The starting design is a 114-residue nanobody (VHH), modelled against a helical patch of an SH3 domain-containing protein from a Deltaproteobacteria bacterium. Every structure and binding effect described here is computed rather than measured.

Target sequence: MRIIRIAAATTLIGALFSITGCSHKLVGRGGETTVSVFPSKKDFDNVMSMKSQGGAEGMVGGLGETFMARKVVGDTPVKVLSSDSEGDEIQVLQGPDAGLRGYVAKDNVD

Starting nanobody: QVQLVESGGGLVQAGGSLRLSCAASGSIRSAFLVGWYRQAPGKQRELVAAIINVGIIGYADSVKGRFTLSRDNAKNTVYLQMNSLKPEDTAVYYCNVRVERSYWGQGTQVTVSS

Structure prediction before any mutation:
Amino acid sequence: MRIIRIAAATTLIGALFSITGCSHKLVGRGGETTVSVFPSKKDFDNVMSMKSQGGAEGMVGGLGETFMARKVVGDTPVKVLSSDSEGDEIQVLQGPDAGLRGYVAKDNVD
Amino acid sequence: QVQLVESGGGLVQAGGSLRLSCAASGSIRSAFLVGWYRQAPGKQRELVAAIINVGIIGYADSVKGRFTLSRDNAKNTVYLQMNSLKPEDTAVYYCNVRVERSYWGQGTQVTVSS
């Protein structure tokens, strides 16, 4: 049996394929093709709290998301740095946003 | 903890102007939101104007063009210039600073007579 390795001592072909795949990726929801990546959980929490309101507060929350969050295309590979009940702190692994760190909603990471 | 003290409210005739001030006990430069809400009798508190962290200012549609929000970071103070006041602007006005949660002042009454 040939063992294929990536800097590691031991891998099976199937295990290598699994290892060379991303651990996690961003997932758009509700028909969206991008995911909002917030600079921090605090910014995420504030934006989401305001967007749940109507009127001017909802509009200000939407402005907050538009100008504070980076939009990253779905299926982008990420590393999960930490998690809580509402979301994950991630780092983008590939693509034009590689290296970006931020906080995303729980259901935006698979 | 942030403590907020509002001033500048009062009674004014329709078409008049008032300037509200809100002095904060600490820096407001990095707050997520600094701004003003108002609550008229029998109504829910509503956002009037806010500066979002990145420097974007939002206004309620009912006050656009009449009210101007500004801040003086050196004085940790937020101002609401209210021009062309209408009886419908009558409310208690509350200063708000949002960081991990909202901090509120005690409110200042604005009464606009016709």
């Amino acid at each position: 049996m040939r063992i294929i390795r990536i800097a590691a001592a031991t891998t099976l072909i199937g295990a290598l394929f699994s290892i060379t795949g991303c651990s996690h990726k961003l997932v758009g929801r509700g028909g969206e093709t991008t995911v909002s990546v917030f600079p921090s959980k605090k910014d995420f929490d504030n934006v989401m709290s305001m967007k749940s309101q109507g009127g001017a507060e909802g509009m200000v929350g939407g402005l907050g998301e538009t100008f504070m969050a980076r939009k990253v295309v779905g299926d982008t590979p990420v590393k999960v740095l930490s998690s809580d009940s509402e979301g994950d702190e991630i780092q983008v692994l590939q693509g034009p946003d590689a290296g970006l760190r931020g906080y995303v909603a729980k259901d935006n990471v698979d | 903890q942030v403590q907020l003290v509002e001033s500048g409210g009062g009674l004014v005739q329709a078409g008049g102007s008032l300037r509200l001030s809100c002095a904060a006990s600490g820096s407001i430069r990095s707050a997520f939101l600094v701004g003003w809400y108002r609550q008229a009798p029998g109504k829910q508190r509503e956002l009037v104007a806010a500066i979002i962290n990145v420097g974007i200012i939002g206004y309620a549609d009912s006050v656009k063009g009449r009210f101007t929000l500004s801040r003086d970071n050196a004085k940790n103070t937020v101002y609401l210039q209210m021009n062309s006041l209408k009886p419908e602007d009558t409310a208690v006005y509350y200063c708000n600073v949002r960081v991990e949660r909202s901090y509120w002042g005690q409110g200042t009454q604005v009464t606009v007579s016709s």

Residues are numbered sequentially along each chain, not by an antibody scheme. In CDR1, the binder's Phe32 rests against target Asn46, Val47, Met50 and Met68, and Leu33 also meets that Met50. In CDR2, Ile52 lies against target Val60 and Leu63, and Ile56 against target Phe67. From the framework, Tyr37 hydrogen-bonds to target Glu57, while Leu47 touches target Ala56, Glu57 and Val60. In CDR3, Arg98 runs along target Asn46 and Met50 and forms a salt bridge with Glu57, and Val99 makes a backbone hydrogen bond to the same Asn46.

This design is the first lead. Each candidate carries mutations in the binder and is compared with the current lead.

Q: Does the Arg98→Gln variant lose affinity for the target?

A: Yes, it is predicted to lose affinity. Arg98 lies along target Asn46 and Met50 and pairs with Glu57, whereas the glutamine candidate cannot be placed reliably on the target. Glutamine is shorter and uncharged, so reach, charge or both may matter. The starting design remains the lead.

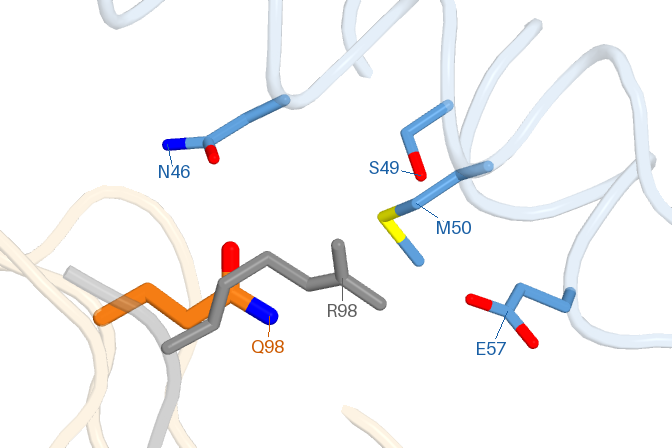
Arg98→Gln near target Asn46, Ser49, Met50 and Glu57, with the old side chain gray, the new one orange and target residues blue. Here and below, any dashes link polar atoms that lie close in one sampled model; some don't hold up in repeat predictions, and the text doesn't count them.

Q: My colleague thinks Gly58→Phe binds more poorly than the current lead. Is that true?

A: No, it is predicted to bind far more strongly. In CDR2, Gly58 only grazes target Val60, but phenylalanine spreads across target Ala56, Met59, Val60 and Leu63, probably burying a nonpolar surface that glycine leaves open. Binder Asn53 also gains contact with target Met68, and Arg98 a hydrogen bond to target Asn46. The gain comes even though target Glu57 loses its contact with binder Leu47 and its salt bridge with Arg98, so that bridge appears dispensable. This candidate becomes the lead.

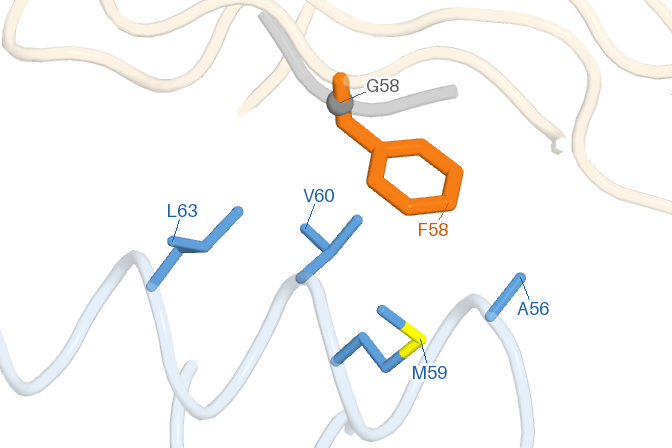
Gly58→Phe beside target Ala56, Met59, Val60 and Leu63.

Q: Say we engineer Val54→Ala into the binder. Gain, loss, or no real change?

A: A predicted loss. Val54, in CDR2, touches target Phe67 and Met68, while alanine reaches only Phe67. Binder Phe58 also slips off target Leu63. The smaller side chain probably leaves this hydrophobic patch underfilled, and valine stays.

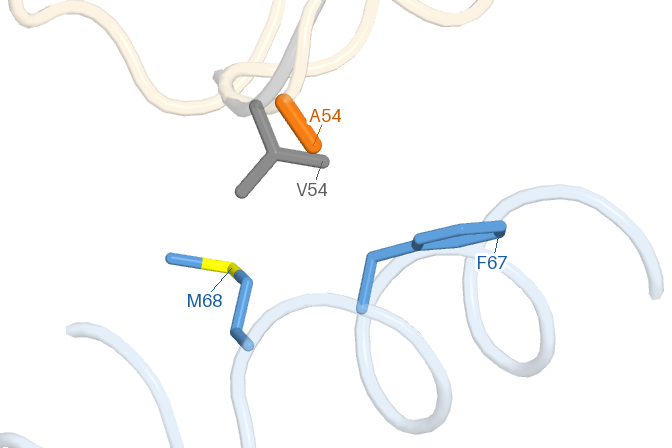
Val54→Ala beside target Phe67 and Met68.

Q: Does Asn53→Arg confer improved recognition of the target?

A: Yes, predicted recognition improves. Arginine keeps asparagine's contact with target Met68 and adds a salt bridge to target Asp43. Its long stem and charged tip seem suited to a spot where a nonpolar residue neighbours an acidic one. Elsewhere, binder Leu47 regains target Glu57 and binder Glu100 meets target Lys42, though Phe58 loses target Leu63. Arg53 joins Phe58 in the lead.

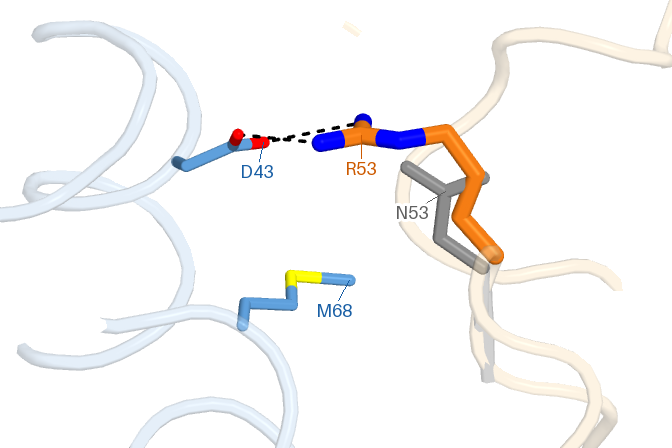
Asn53→Arg beside target Asp43 and Met68.

Q: If Ile52→Leu/Ile56→Val go into the binder, is the complex more or less stable?

A: More stable, by prediction. Leu52 keeps target Leu63 but gives up Val60, and binder Val56 adds target Leu63 to its contact with Phe67. Binder Phe58 recovers that Leu63 too, and Phe32 now reaches target Asp43. These conservative swaps may let CDR2 settle more snugly around the target's leucine, although neither can be credited alone. Both are carried forward.

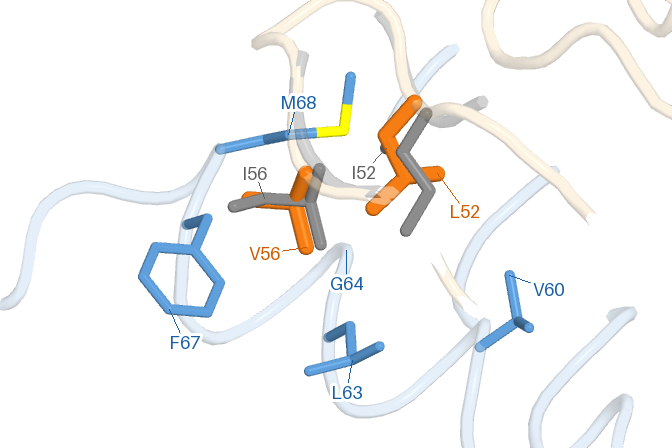
Ile52→Leu/Ile56→Val near target Val60, Leu63, Gly64, Phe67 and Met68.

Q: What happens to binding in the Arg98→Phe variant?

A: Predicted binding drops sharply. In the current lead, Arg98 hydrogen-bonds to target Asn46 and Ser49 while lying against Asn46 and Met50. Phenylalanine keeps the packing, but its ring cannot supply those bonds. Binder Phe32, Leu33 and Leu47 also lose target Asp43, Met50 and Glu57, respectively. The position seems to need both length and a polar tip, and arginine stays.

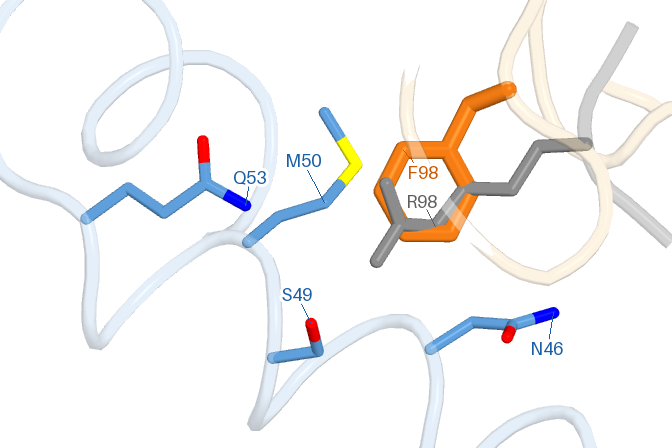
Arg98→Phe near target Asn46, Ser49, Met50 and Gln53.

Q: Does the Phe32→Leu/Arg98→Leu variant lose affinity?

A: Yes, the predicted loss is large, and no dependable bound arrangement emerges. One mutation removes the ring lying against target Asp43, Asn46, Val47 and Met68, and the other removes the side chain that hydrogen-bonds to target Asn46 and Ser49. Either could contribute, and the lead takes neither.

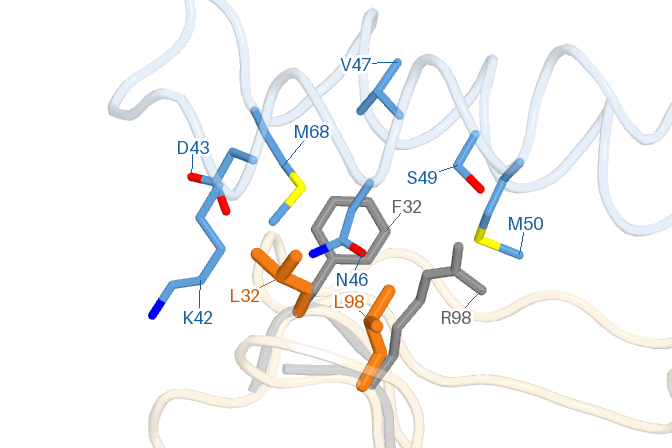
Phe32→Leu/Arg98→Leu laid onto the earlier design's pose, near target Asp43, Asn46, Val47, Ser49, Met50 and Met68.

Q: Is my colleague right to think that Phe32→Val/Val54→Trp binds more poorly than the current lead?

A: Yes, it is predicted to bind far more poorly. Binder Phe32 and Val54 share target Met68, with Val54 also touching target Phe67. Shrinking one and greatly enlarging the other may spoil that fit, but the candidate's placement is too uncertain to tell which does the harm. The lead is unchanged.

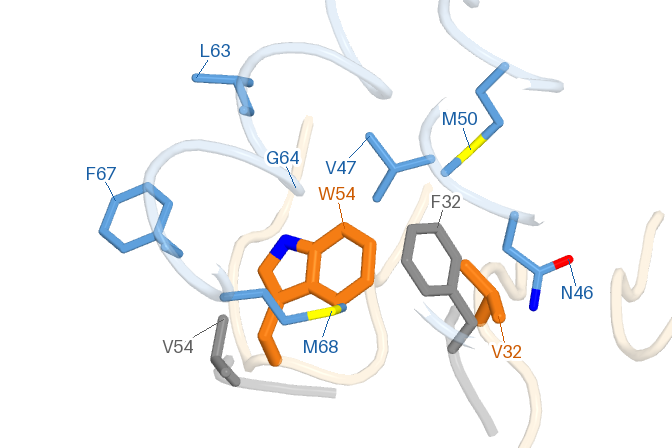
Phe32→Val/Val54→Trp near target Asn46, Val47, Met50, Phe67 and Met68.

Q: Say we engineer in Phe32→Leu alone. Gain, loss, or no real change?

A: A large predicted loss. Leucine still meets target Asn46 and Met68 but no longer Asp43 or Val47, and binder Arg98 loses its hydrogen bond to target Ser49. Since leucine is also hydrophobic, the size and flat shape of the ring are probably what count. Phe32 stays.

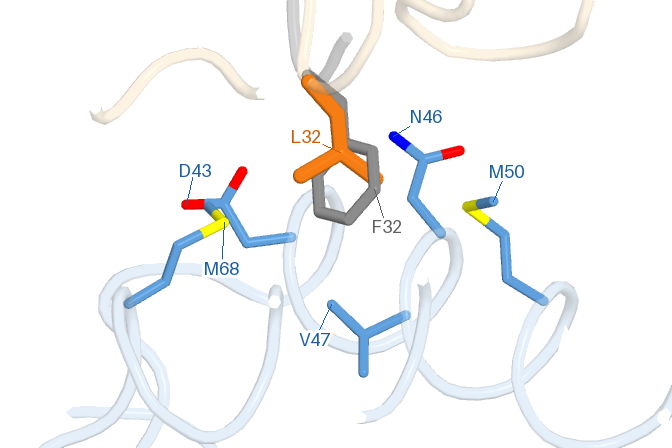
Phe32→Leu near target Asp43, Asn46, Val47, Met50 and Met68.

Q: Does Phe32→Tyr/Phe58→Met confer improved recognition?

A: No, predicted recognition is much worse. Tyr32 keeps the old ring's partners and adds target Met50. Met58 holds target Leu63 and picks up Phe67, but abandons Ala56, Met59 and Val60.

Binder Leu52 gains target Phe67 and Met68, and Tyr37 gains target Ala56 while losing its hydrogen bond to Glu57. Binder Leu33 and Leu47 lose target Met50 and Ala56, respectively. The new contacts evidently do not compensate, though the two mutations cannot be judged separately. Neither is kept.

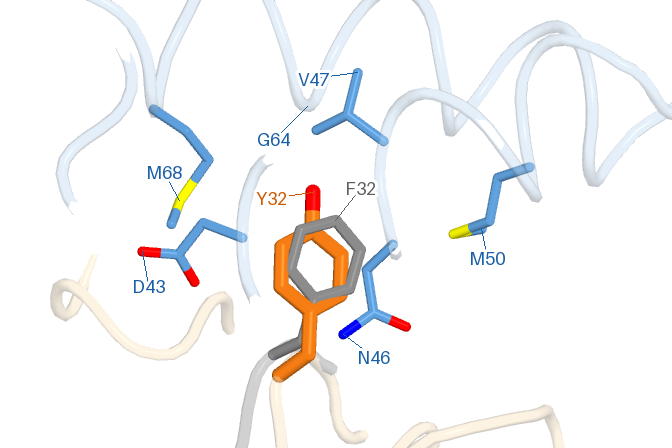
Phe32→Tyr near target Asp43, Asn46, Val47, Met50 and Met68.

Q: If Phe32→Met/Leu33→Phe go in, is the complex more or less stable?

A: It is predicted to be much less stable. Met32 retains target Asn46, Val47 and Met68 but misses Asp43, while Phe33 adds target Val60 to leucine's contact with Met50. Binder Arg53 comes off target Met68, and Arg98 loses its bond to target Ser49. Moving the ring one position along CDR1 apparently does not reproduce the original fit, and the lead stands.

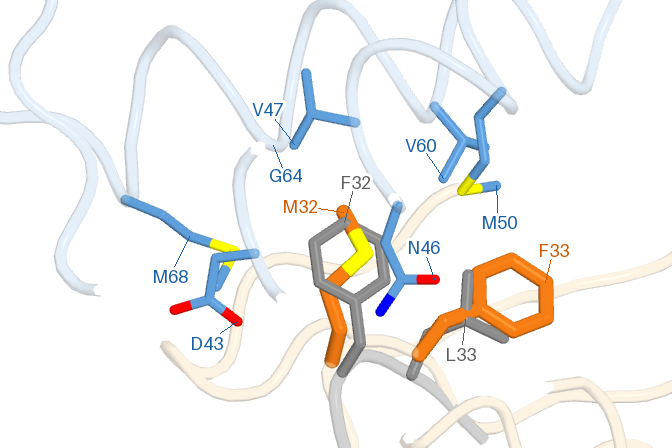
Phe32→Met/Leu33→Phe near target Asp43, Asn46, Val47, Met50, Val60 and Met68.

Q: What happens to binding in the Arg53→Gly variant?

A: It is expected to fall steeply. Glycine makes no lasting contact, so both the salt bridge to target Asp43 and the packing against Met68 go. The binder also seems to shift: Ser30 gains a backbone hydrogen bond to target Lys42, and Tyr37 trades its bond to target Glu57 for contact with Ala56 and Val60. Binder Leu33 loses target Met50, and Leu47 loses target Ala56. Arg53 is retained.

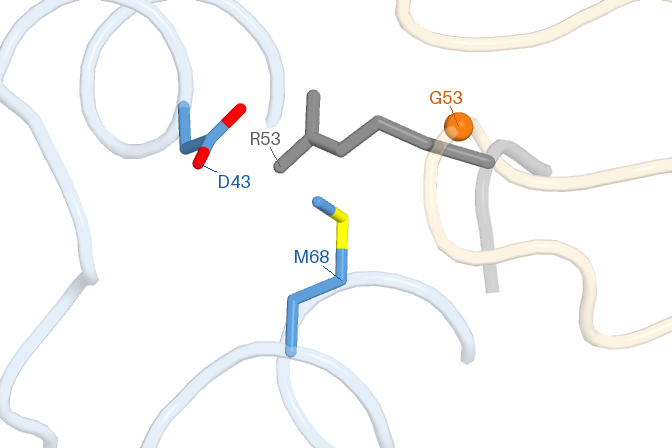
Arg53→Gly beside target Asp43 and Met68.

Q: Does the Phe58→Met/Arg98→Ser variant lose affinity?

A: Yes, by a wide predicted margin. Met58 covers target Met59, Val60 and Leu63 but not Ala56. Ser98 only brushes target Asn46, without arginine's hydrogen bonds or its contact with Met50. The contacts change more at position 98, but both mutations may contribute. Neither enters the lead.

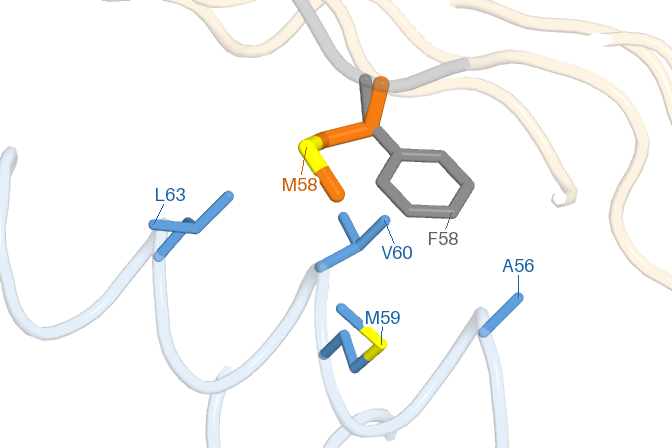
Phe58→Met beside target Ala56, Met59, Val60 and Leu63.

Q: My colleague expects Phe32→His/Arg53→His to bind more poorly than the current lead. Do you agree?

A: Yes, predicted binding is far weaker, with no clear docking position. Both original residues meet target Asp43 and Met68. Histidine is smaller and more polar than phenylalanine, and shorter than arginine and mostly uncharged, so it may serve neither role. The lead stays as it is.

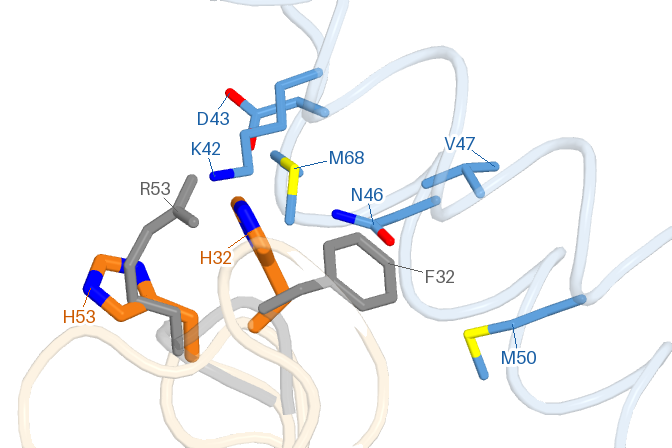
Phe32→His/Arg53→His near target Asp43, Asn46, Val47 and Met68.

Q: Say we engineer in Phe32→Arg/Leu52→Ser. Gain, loss, or no real change?

A: A heavy predicted loss, and the modelled complex is too uncertain to read contacts from. A charge replaces the ring beside target Val47 and Met68, and a small polar group replaces the leucine against target Leu63. Either plausibly mismatches its nonpolar neighbours. Both are left behind.

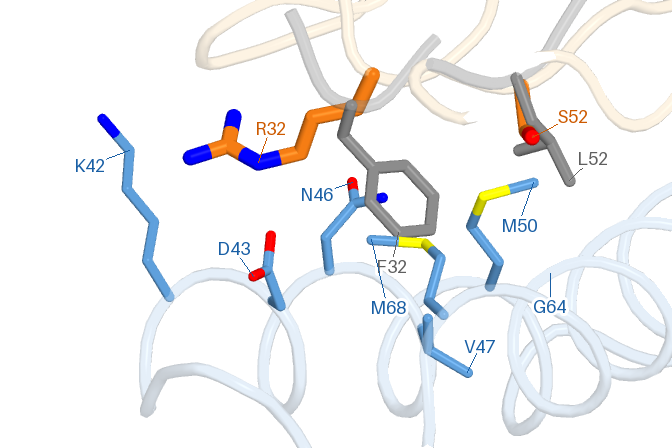
Phe32→Arg/Leu52→Ser near target Asp43, Asn46, Val47, Met50 and Met68.

Q: Does Leu33→Pro/Val54→Ile confer improved recognition?

A: No, predicted recognition worsens greatly, and the binder finds no convincing seat. In the lead, Leu33 touches target Met50, and Val54 touches target Phe67 and Met68. Proline might distort CDR1, or isoleucine might crowd its patch, but this pair cannot distinguish the two. The lead keeps both original residues.

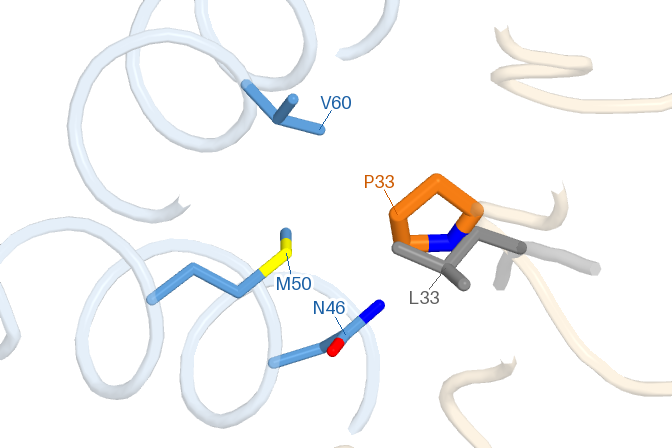
Leu33→Pro near target Asn46, Met50 and Val60.

Q: If Arg53→Ser goes in, is the complex more or less stable?

A: Far less stable in the model. Serine only skims target Asp43 and Met68, and the salt bridge is gone. Binder Ser30 gains a backbone hydrogen bond to target Lys42, while Leu47 loses target Glu57. As with glycine, the result suggests that this position needs arginine's reach and charge, so the lead is unchanged.

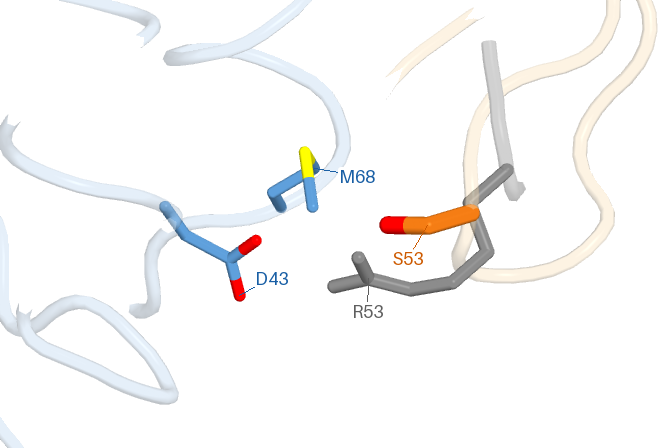
Arg53→Ser beside target Asp43 and Met68.

The best design overall carries Ile52→Leu/Asn53→Arg/Ile56→Val/Gly58→Phe, all in CDR2. It is predicted to bind far better than the starting nanobody, with a confidently modelled interface.

Final nanobody: QVQLVESGGGLVQAGGSLRLSCAASGSIRSAFLVGWYRQAPGKQRELVAAILRVGVIFYADSVKGRFTLSRDNAKNTVYLQMNSLKPEDTAVYYCNVRVERSYWGQGTQVTVSS

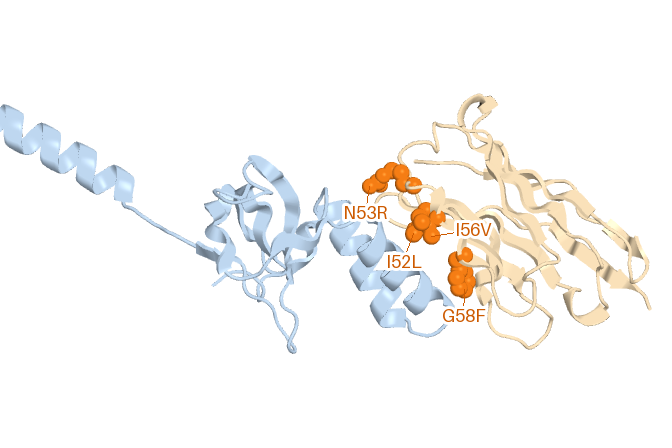
The whole final complex, with the target pale blue, the binder pale orange and the side chains that differ from the start as orange spheres.

For this target, the predictions favor close hydrophobic cover from CDR2: phenylalanine at binder position 58 over target Ala56, Met59, Val60 and Leu63, with the medium-sized Leu52, Val54 and Val56 along target Leu63, Phe67 and Met68. They also favor phenylalanine at position 32, against target Asp43, Asn46, Val47 and Met68, although only leucine was tried there in isolation.

At the polar sites, they favor long side chains that both pack and bond. Binder Arg53 pairs with target Asp43 while touching Met68, and Arg98 hydrogen-bonds to target Asn46 and Ser49 while touching Met50. Binder Leu33, Tyr37, Leu47, Val99 and Glu100 complete the modelled interface, but none was varied alone.

The predictions argue against shortening either arginine, putting a nonpolar ring at 98, trimming Val54 or giving up the ring at 32 or 58. New contacts are no guide on their own, since several candidates gain some while disturbing the existing fit, and are predicted to bind far worse.